# Designing an antibody Fv against Imm1

The target is the immunity protein Imm1 from Amycolatopsis mediterranei.

Target sequence: MVALDIWYRQAGPDNTHPEGATTTVDTVDELNNFIDEVLDETEGYAVPPMIQVAVSGDYNAPVLDVGLGPEYGFIQCLSADGGWSLGDAKCTGHVTYDYMAHAREIPANAEIPLEQVRVAMEQFLTTGTKPKAISWQQPADA

Starting Fv, numbered sequentially along each chain: VH: DVQLQESGPGLVKPSQSLSLTCSVTGYSVTSVGMWNWIRQFPGNKLEWMGYIEYYGRTEYNPSLKNRVSITRDTSKNQFFLKLNSVTAEDTARYYCTRIFMGKAYWGQGTLVTVSA VL: DIVMTQSQKFMSTSVGDRVSITCKASQNIGNYLAWYQQKPGQSPKLLIYSASSRHTGVPDRFTGSGSGTDFTLTINNMKSEDLADYFCQQLASLPWTFGAGTKLELK

Computed backbone of the complex, before any changes:
């Protein structure tokens, strides 16, 4: 089990911190509480949030971009052998998530049920490696 | 406060490569955000060229994808633009910027002229 | 690519006037829109982000409004130091794109 550093709209109302701030979680309860807080804060938003997650103190571990919508989210693993989560392969186009007050488009077929995002994140907390509990799209080779 | 400063040659010959450096002070180039290159042509048109993210992922304007690369040297707190095969149409003022929390921080810009 | 159109290339105004500068996106960009001010010899300065949020230090006479495709920057009680070029930028889809600019001039 590792600790995770999470970047999200961190800090108070007038956040001008040039490096941003992180939340660190090292238990399943802390992780799930953080996810629940993000979902509660963004309830009813037209554009769901995303967060960025790293293994604390391990710069060789994967970094994840994680979408947190009320029914769906996504995961992108930013390692060399990473990729997008795989949801409905027949979905085309893109959906939008809010990355710290600017839009990020992700493939629509990368969206997975929120509960699968939670399971994958718990596995990431446990192992510090690319979660195996979800399906992944293959990296484009060319 | 963050400060960004562009540097590099002001004159480049056609068909050669343009290389610019952005020196960052006030905080680390590994800080969360997007580290961009944007250029302004004669006549004031602005064009986003690309960015490098906190963990090294890059995105480029498709109009430049075969000619542009953005890299960084975290030990020097710098990031770089390389633009290959330049023509006179690449003459512009080049800016480095940081985008964080919807906010943008700009350098002062450096003029690059492409001329024989 | 999303095209950002500022249909007014030049606008004549007087000190004390209310000025409205428009920007139209070629598709829905939500509120992912920024406004910049640029004076001769200077880099662009951020005024408004997220369509309506003022950047730190920007006077409250500058207001941004709109969402979707139609956006407006309004300057209430125009001052001589507000004479500049004004640009919009969308941050909803890569490549990020700018409007061609609107130059404010005195009558």
């Amino acid at each position: 089990m590792v600790a995770l550093d999470i970047w999200y709209r961190q800090a108070g109302p007038d956040n001008t911190h040039p490096e941003g701030a992180t939340t660190t979680v090292d238990t399943v309860d802390e992780l799930n509480n953080f996810i629940d807080e993000v979902l509660d804060e963004t309830e009813g938003y037209a554009v769901p949030p995303m967060i960025q997650v790293a293994v604390s103190g391990d710069y060789n571990a994967p970094v994840l971009d994680v979408g947190l919508g009320p029914e769906y989210g996504f995961i992108q693993c930013l390692s060399a052998d990473g990729g997008w989560s795989l949801g409905d392969a027949k979905c085309t186009g893109h959906v939008t998530y809010d990355y710290m007050a600017h839009a990020r488009e992700i493939p629509a077929n990368a969206e997975i049920p929120l509960e699968q995002v939670r399971v994958a994140m718990e596995q990431f907390l446990t192992t510090g490696t690319k979660p195996k509990a979800i399906s992944w799209q293959q990296p484009a080779d060319a | 406060d963050v400060q960004l400063q562009e540097s590099g040659p002001g004159l480049v010959k056609p068909s050669q490569s343009l290389s610019l450096t952005c020196s960052v002070t006030g905080y680390s180039v590994t800080s969360v955000g997007m580290w961009n290159w944007i250029r302004q042509f004669p006549g004031n048109k602005l064009e986003w060229m690309g960015y490098i993210e906190y963990y090294g992922r890059t995105e480029y304007n498709p109009s430049l994808k075969n000619r542009v690369s953005i890299t960084r040297d975290t030990s020097k707190n710098q990031f770089f633009l390389k633009l290959n095969s330049v023509t006179a149409e690449d003459t512009a003022r080049y800016y480095c910027t940081r985008i964080f929390m919807g906010k943008a921080y700009w350098g002062q810009g450096t003029l690059v002229t492409v001329s024989a | 690519d999303i095209v950002m159109t500022q249909s007014q290339k030049f606008m004549s105004t007087s000190v004390g006037d209310r000025v409205s500068i428009t920007c139209k996106a070629s598709q829905n960009i939500g509120n992912y829109l920024a406004w910049y001010q640029q004076k001769p010899g200077q880099s662009p300065k951020l005024l408004i982000y997220s369509a309506s949020s003022r950047h730190t230090g920007v006077p409250d006479r500058f207001t941004g409004s709109g969402s979707g495709t139609d956006f407006t920057l309004t300057i209430n009680n125009m001052k001589s130091e507000d004479l500049a070029d004004y640009f919009c930028q969308q941050l909803a889809s890569l490549p990020w794109t700018f409007g061609a600019g609107t130059k404010l001039e005195l009558k």

All structures and binding effects here are computed predictions, not measurements.

## Trial 1: heavy-chain M34Q and R57L, light-chain Y32S

Heavy-chain Met34 (CDR-H1) touches target Tyr99 and His102, and heavy-chain Arg57 (CDR-H2) hydrogen-bonds to target Gln76. Light-chain Tyr32 (CDR-L1) covers target Asp98 and Ala101 through Ala103. What does replacing all three do?

The variant is predicted to bind far worse and cannot be placed reliably. Lost packing is a plausible cause, though no single change can be blamed.

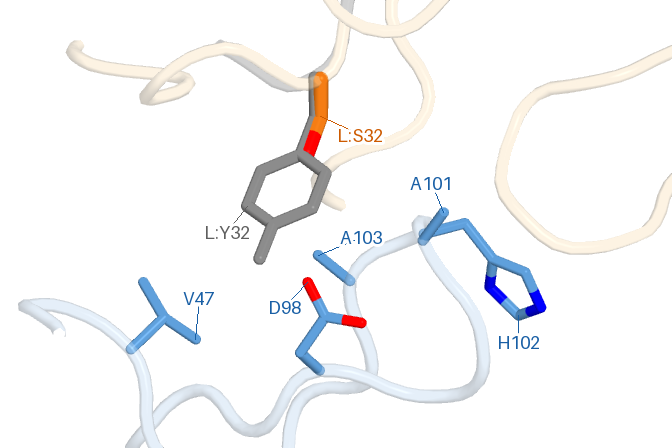
Light-chain Y32S is overlaid on the earlier pose near target Asp98 and His102, with the old side chain gray, the new one orange and target residues blue. Throughout, dashed lines are the polar contacts of just the one model drawn; the discussion ignores those that don't recur across predictions.

## Trial 2: heavy-chain R98I

Heavy-chain Arg98 (CDR-H3) hydrogen-bonds to the backbone of target Pro18. Can isoleucine stand in?

The change is predicted to be damaging. No dependable pose emerges, perhaps because isoleucine's side chain cannot donate that bond.

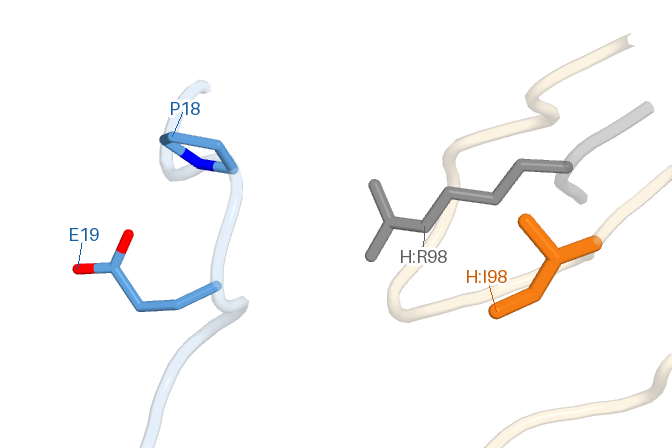
Heavy-chain R98I is shown with target Pro18 and Glu19.

## Trial 3: heavy-chain Y54A and Y55W

In CDR-H2, heavy-chain Tyr54 rests on target Trp7, and heavy-chain Tyr55 on target Val63. What follows from shrinking the first and enlarging the second?

The pair is predicted to boost binding and becomes the running best. The alanine makes no lasting contact, but the tryptophan reaches target Trp7, Ala54, Tyr59 and Val63 and hydrogen-bonds to target Gln52. Its broader ring probably suits this largely hydrophobic patch.

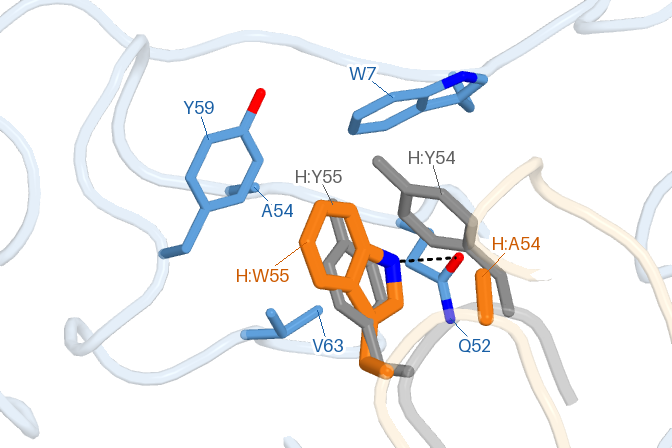
Heavy-chain Y54A and Y55W appear with target Trp7, Gln52, Tyr59 and Val63.

## Trial 4: heavy-chain S31N and W55Y

Heavy-chain Ser31 (CDR-H1) hydrogen-bonds to target Glu19, while heavy-chain Trp55 spans the patch just described. How do asparagine and tyrosine compare?

This design is predicted to bind worse. The pose shifts, the asparagine lets go of the target, and the tyrosine keeps only target Val63. Either loss could be responsible.

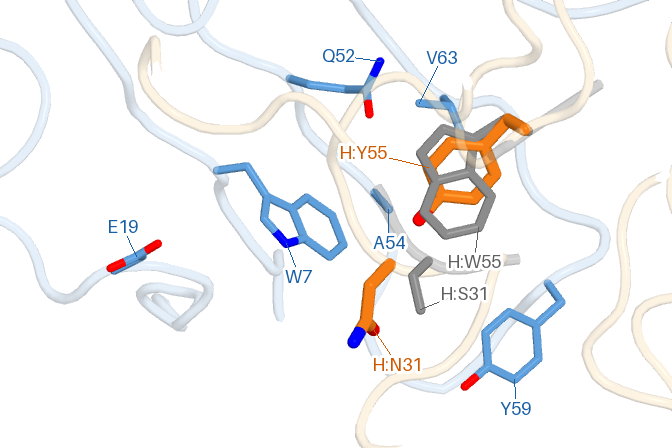
Heavy-chain S31N and W55Y appear with target Trp7, Glu19 and Val63.

## Trial 5: heavy-chain M34E and W55I, light-chain T56H

Heavy-chain Met34 touches target His102, heavy-chain Trp55 covers its patch, and light-chain Thr56 (CDR-L2) grazes target Asp14. What happens with glutamate, isoleucine and histidine in their places?

Together they are predicted to diminish binding sharply, and no reliable pose results. Burying a charge and removing a broad ring could both be costly.

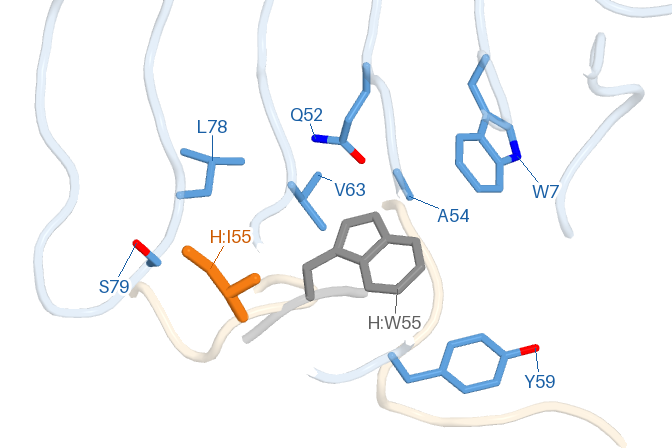
Heavy-chain W55I is shown with target Trp7, Tyr59 and Val63.

## Trial 6: heavy-chain M101A

Heavy-chain Met101 (CDR-H3) lies against target Gln10, Asn15 and Met100. What does trimming it to alanine do?

The change is predicted to be advantageous and is carried forward. The alanine makes a backbone hydrogen bond with target His102, which heavy-chain Phe100 now touches too. A small side chain may let the loop settle closer, outweighing some contacts lost by heavy-chain Trp55.

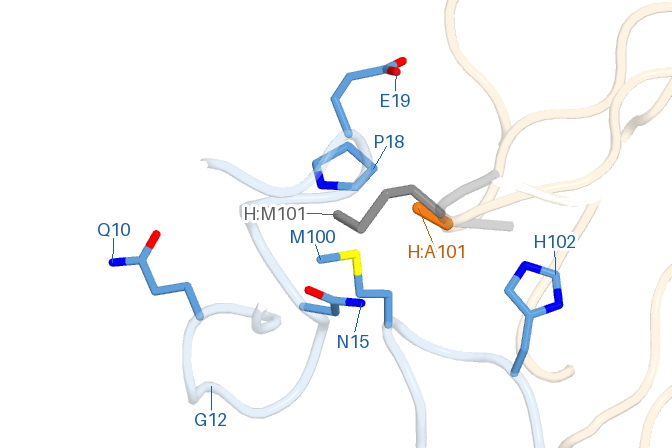
Heavy-chain M101A appears with target Gln10, Asn15, Met100 and His102.

## Trial 7: light-chain G30V and A92K

Light-chain Gly30 (CDR-L1) has no stable contact, and light-chain Ala92 (CDR-L3) only brushes target Ala103 and Glu105. How do larger side chains fare?

Predicted to bind better, this variant becomes the running best. The lysine forms a salt bridge with target Glu105 and a hydrogen bond with target Thr96, while the valine skims target Val47. Charge pairing may explain the gain, but neither change is tested alone.

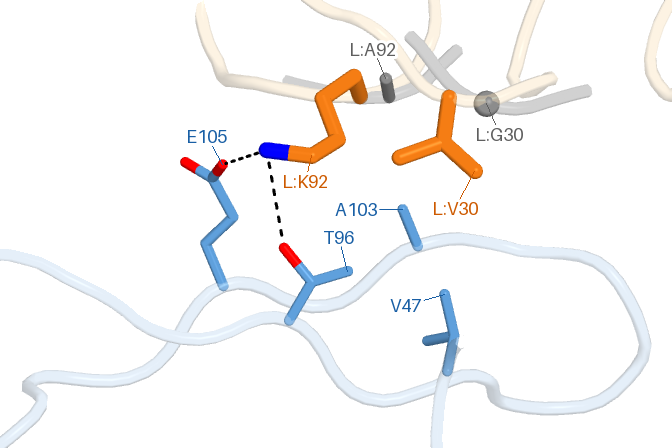
Light-chain G30V and A92K appear with target Val47, Thr96 and Glu105.

## Trial 8: heavy-chain M34G

Heavy-chain Met34 still leans on target His102. What if its side chain is removed?

Removal is predicted to diminish binding. Glycine makes no steady contact, suggesting that the methionine's packing matters, although added flexibility may also contribute.

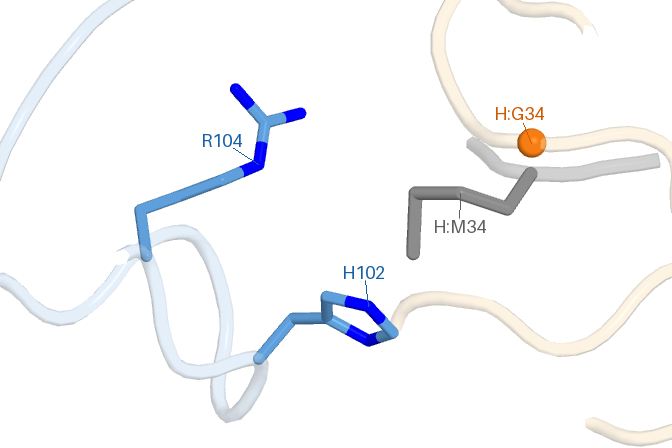
Heavy-chain M34G is shown with target His102 and Arg104.

## Trial 9: heavy-chain K103T, light-chain S50L

Heavy-chain Lys103 (CDR-H3) touches target Thr16 and hydrogen-bonds to the backbone of target Asn15. Light-chain Ser50 (CDR-L2) grazes target Ala101. What do threonine and leucine bring?

The pair is predicted to be tolerated, leaving binding about level, and is not kept. The threonine loses the lysine's contacts while the leucine settles against target Ala101. These effects may cancel, or both may be minor.

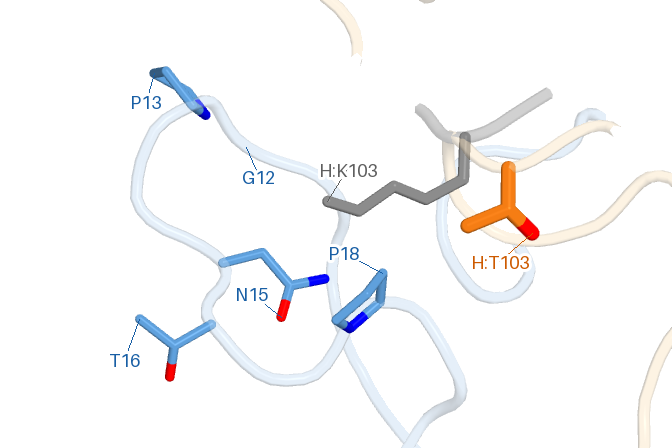
Heavy-chain K103T is shown with target Asn15 and Thr16.

## Trial 10: heavy-chain G26R, light-chain K92F and S93R

Heavy-chain Gly26 (CDR-H1) has no regular partner. In CDR-L3, light-chain Lys92 and Ser93 both engage target Glu105. What comes of moving the positive charge along by one residue and adding another in CDR-H1?

The combination is predicted to be damaging. Light-chain Arg93 takes over the salt bridge, light-chain Phe92 touches target Thr96 and Ala103, and heavy-chain Arg26 finds no partner. The cost may lie in lost hydrogen bonds or lost heavy-chain contacts with target Pro18 and Glu19.

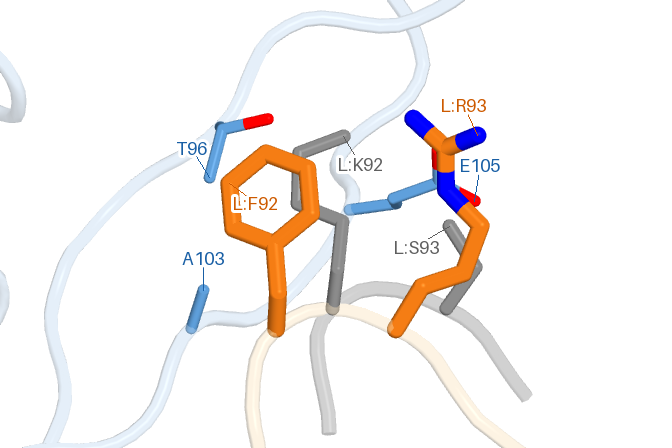
Light-chain K92F and S93R appear with target Thr96, Ala103 and Glu105.

## Trial 11: heavy-chain W55F, light-chain Y32F

Heavy-chain Trp55 touches target Trp7, Gln52 and Val63, and light-chain Tyr32 hydrogen-bonds to target Asp98. Can phenylalanine serve at both sites?

The variant is predicted to bind worse. Heavy-chain Phe55 retains only target Val63, while light-chain Phe32 gives up the hydrogen bond but adds target Val47 and Thr96. The smaller heavy-chain ring is a plausible cause, echoing trial 4.

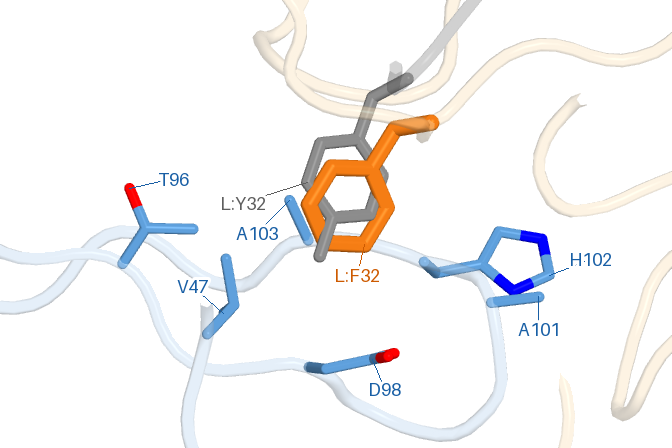
Light-chain Y32F is shown with target Val47, Thr96 and Asp98.

## Trial 12: heavy-chain G33V and R57K, light-chain Y32F

Heavy-chain Gly33 (CDR-H1) lacks a steady contact. Heavy-chain Arg57 engages target Asp65, Gln76 and Leu78, close to the like-charged target Arg104. Light-chain Tyr32 still bonds to target Asp98. How does phenylalanine fare there alongside valine and lysine?

This set is predicted to boost binding and joins the running best. The phenylalanine again reaches target Val47 and Thr96, the new valine brushes target Trp7, and the lysine loses the arginine's favorable contacts. The pose shifts, bringing heavy-chain Val32 onto target Gln52 and Val63 and letting heavy-chain Glu53 hydrogen-bond to that glutamine. This reseating may explain the gain, which belongs to no change alone.

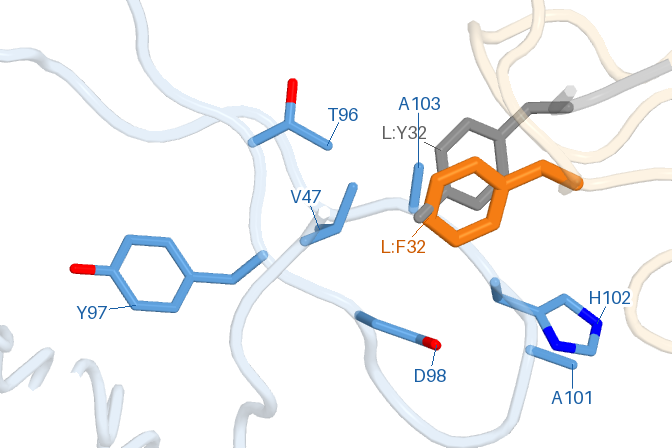
Light-chain Y32F appears with target Val47, Thr96, Asp98 and His102.

## Trial 13: light-chain F32I and Y49F

Light-chain Phe32 nestles among target Val47, Thr96, Asp98 and Ala101 through Ala103. Light-chain Tyr49, in the framework, touches target Ala101. What if the first loses its ring and the second its hydroxyl?

The changes are predicted to be severely damaging, and the pose becomes uncertain. Branched isoleucine probably cannot reproduce the flat ring's packing, though the hydroxyl may matter too.

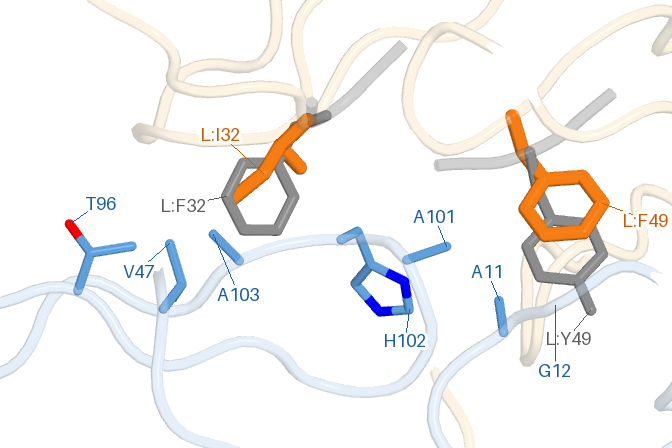
Light-chain F32I and Y49F appear with target Val47, Ala101 and His102.

## Trial 14: heavy-chain I99V, light-chain K92A and L94I

Heavy-chain Ile99 (CDR-H3) touches target His102, light-chain Lys92 pairs with target Glu105, and light-chain Leu94 (CDR-L3) has no lasting contact. What do two conservative swaps and a lost charge amount to?

They are predicted to be tolerated, with binding about unchanged, so the running best stays. The valine still meets target His102, the alanine grazes target Ala103, and the isoleucine remains unengaged. The salt bridge seems dispensable in this setting.

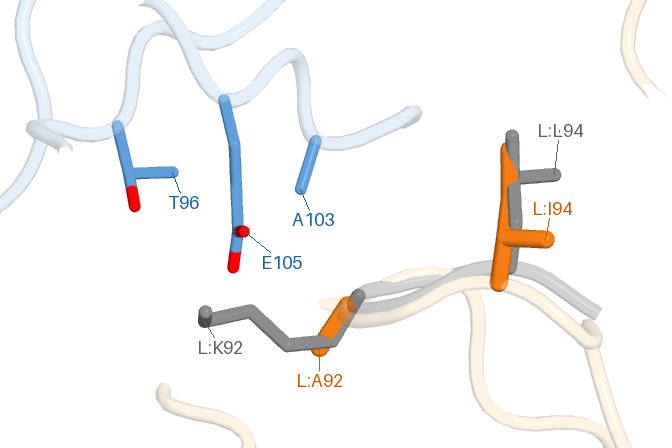
Light-chain K92A and L94I appear with target Thr96, Ala103 and Glu105.

## Trial 15: heavy-chain V32S, light-chain F32L

Heavy-chain Val32 (CDR-H1) sits against target Trp7, Gln52 and Val63, and light-chain Phe32 covers the surface around target Asp98 and His102. Can serine and leucine fill these places?

The design is predicted to bind far worse and has no trustworthy pose. Serine offers little hydrophobic surface and leucine lacks a flat face, so either could be responsible.

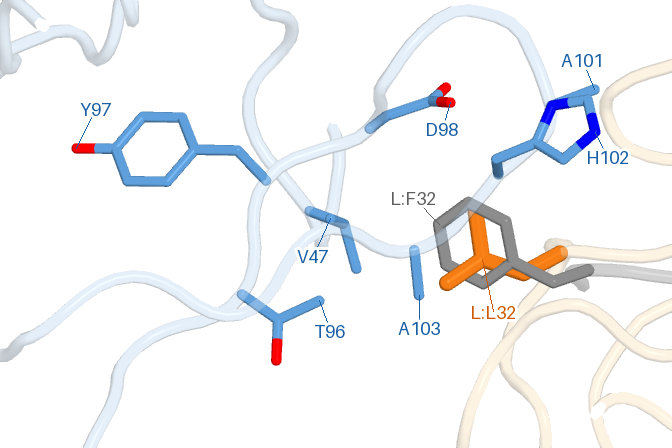
Light-chain F32L is shown with target Val47, Asp98 and His102.

## Trial 16: heavy-chain E59F and A101M, light-chain S53H

Heavy-chain Ala101 touches target Met100. Neither heavy-chain Glu59 (CDR-H2) nor light-chain Ser53 (CDR-L2) has a steady partner. What does adding bulk at all three do?

It is predicted to diminish binding greatly. The new rings find no stable contact, and although the methionine reaches target Trp7, Tyr8 and Met100, CDR-H2 loses contacts with target Gln52, Ala61 and Val63. As trial 6 suggests, methionine here may hinder close seating.

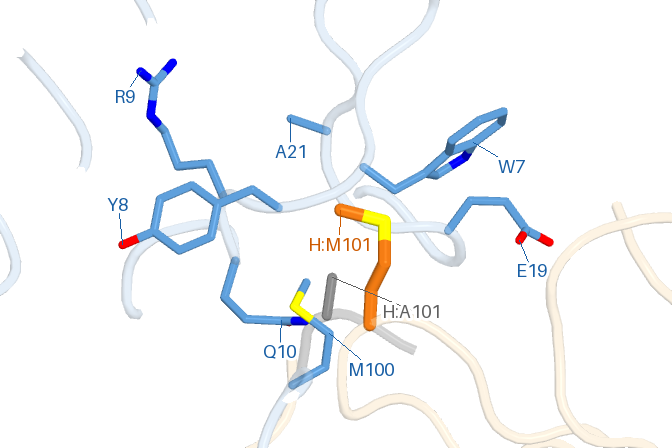
Heavy-chain A101M is shown with target Trp7, Tyr8 and Met100.

## Trial 17: heavy-chain V32I, light-chain F32Y

Heavy-chain Val32 meets target Trp7, Gln52 and Val63, and light-chain Phe32 reaches target Val47 and Thr96. What difference do an extra carbon and a hydroxyl make?

These additions are predicted to be strongly damaging. The pose shifts, and the isoleucine keeps only target Trp7. The tyrosine regains its bond to target Asp98 but leaves target Val47 and Thr96. The arrangement reached in trial 12 may have little room for one or both additions.

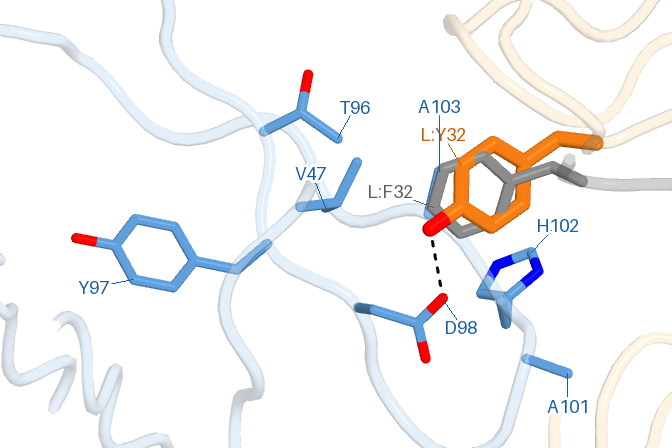
Light-chain F32Y appears with target Val47, Thr96 and Asp98.

## The overall best design

The design from trial 12 is the overall best and is predicted to bind far better than the start, with a confidently modelled interface. It carries heavy-chain G33V, Y54A, Y55W, R57K and M101A, and light-chain G30V, Y32F and A92K.

Final sequence: VH: DVQLQESGPGLVKPSQSLSLTCSVTGYSVTSVVMWNWIRQFPGNKLEWMGYIEAWGKTEYNPSLKNRVSITRDTSKNQFFLKLNSVTAEDTARYYCTRIFAGKAYWGQGTLVTVSA VL: DIVMTQSQKFMSTSVGDRVSITCKASQNIVNFLAWYQQKPGQSPKLLIYSASSRHTGVPDRFTGSGSGTDFTLTINNMKSEDLADYFCQQLKSLPWTFGAGTKLELK

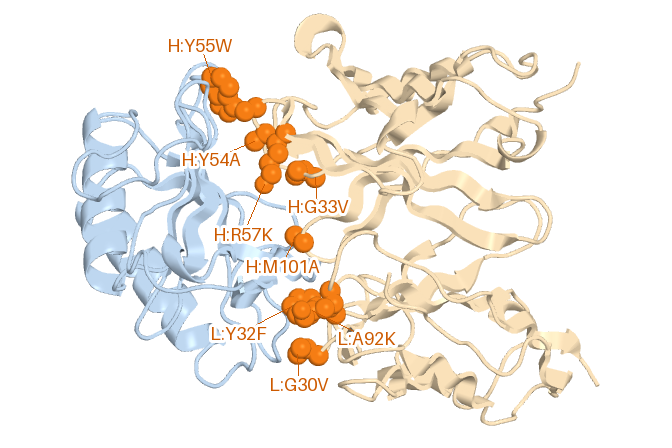
The final complex shows the target in pale blue and the binder in pale orange, with side chains that differ from the start as orange spheres.

## What Imm1 wants from a binder

The predictions favor two aromatic anchors, although neither is tested alone. Heavy-chain Trp55 ends up against target Asn60, Ala61, Val63 and Leu78 through Ala80, hydrogen-bonding to the target backbone. Light-chain Phe32 covers target Val47, Thr96, Asp98 and Ala101 through Ala103.

Around these, they favor closely fitted nonpolar side chains: heavy-chain Val32 against target Trp7 and Val63, heavy-chain Met34 against target Tyr99 and His102, and a small heavy-chain Ala101 beside target Met100. Arginine is preferred to isoleucine at heavy-chain 98, at least in the starting design. Salt bridges join heavy-chain Glu53 to target Arg104 and light-chain Lys92 to target Glu105, but the first is untested and the second appears optional.

The predictions argue against smaller residues at heavy-chain 55, nonaromatic ones at light-chain 32, loss of heavy-chain Met34, methionine at heavy-chain 101, and serine or isoleucine at heavy-chain 32.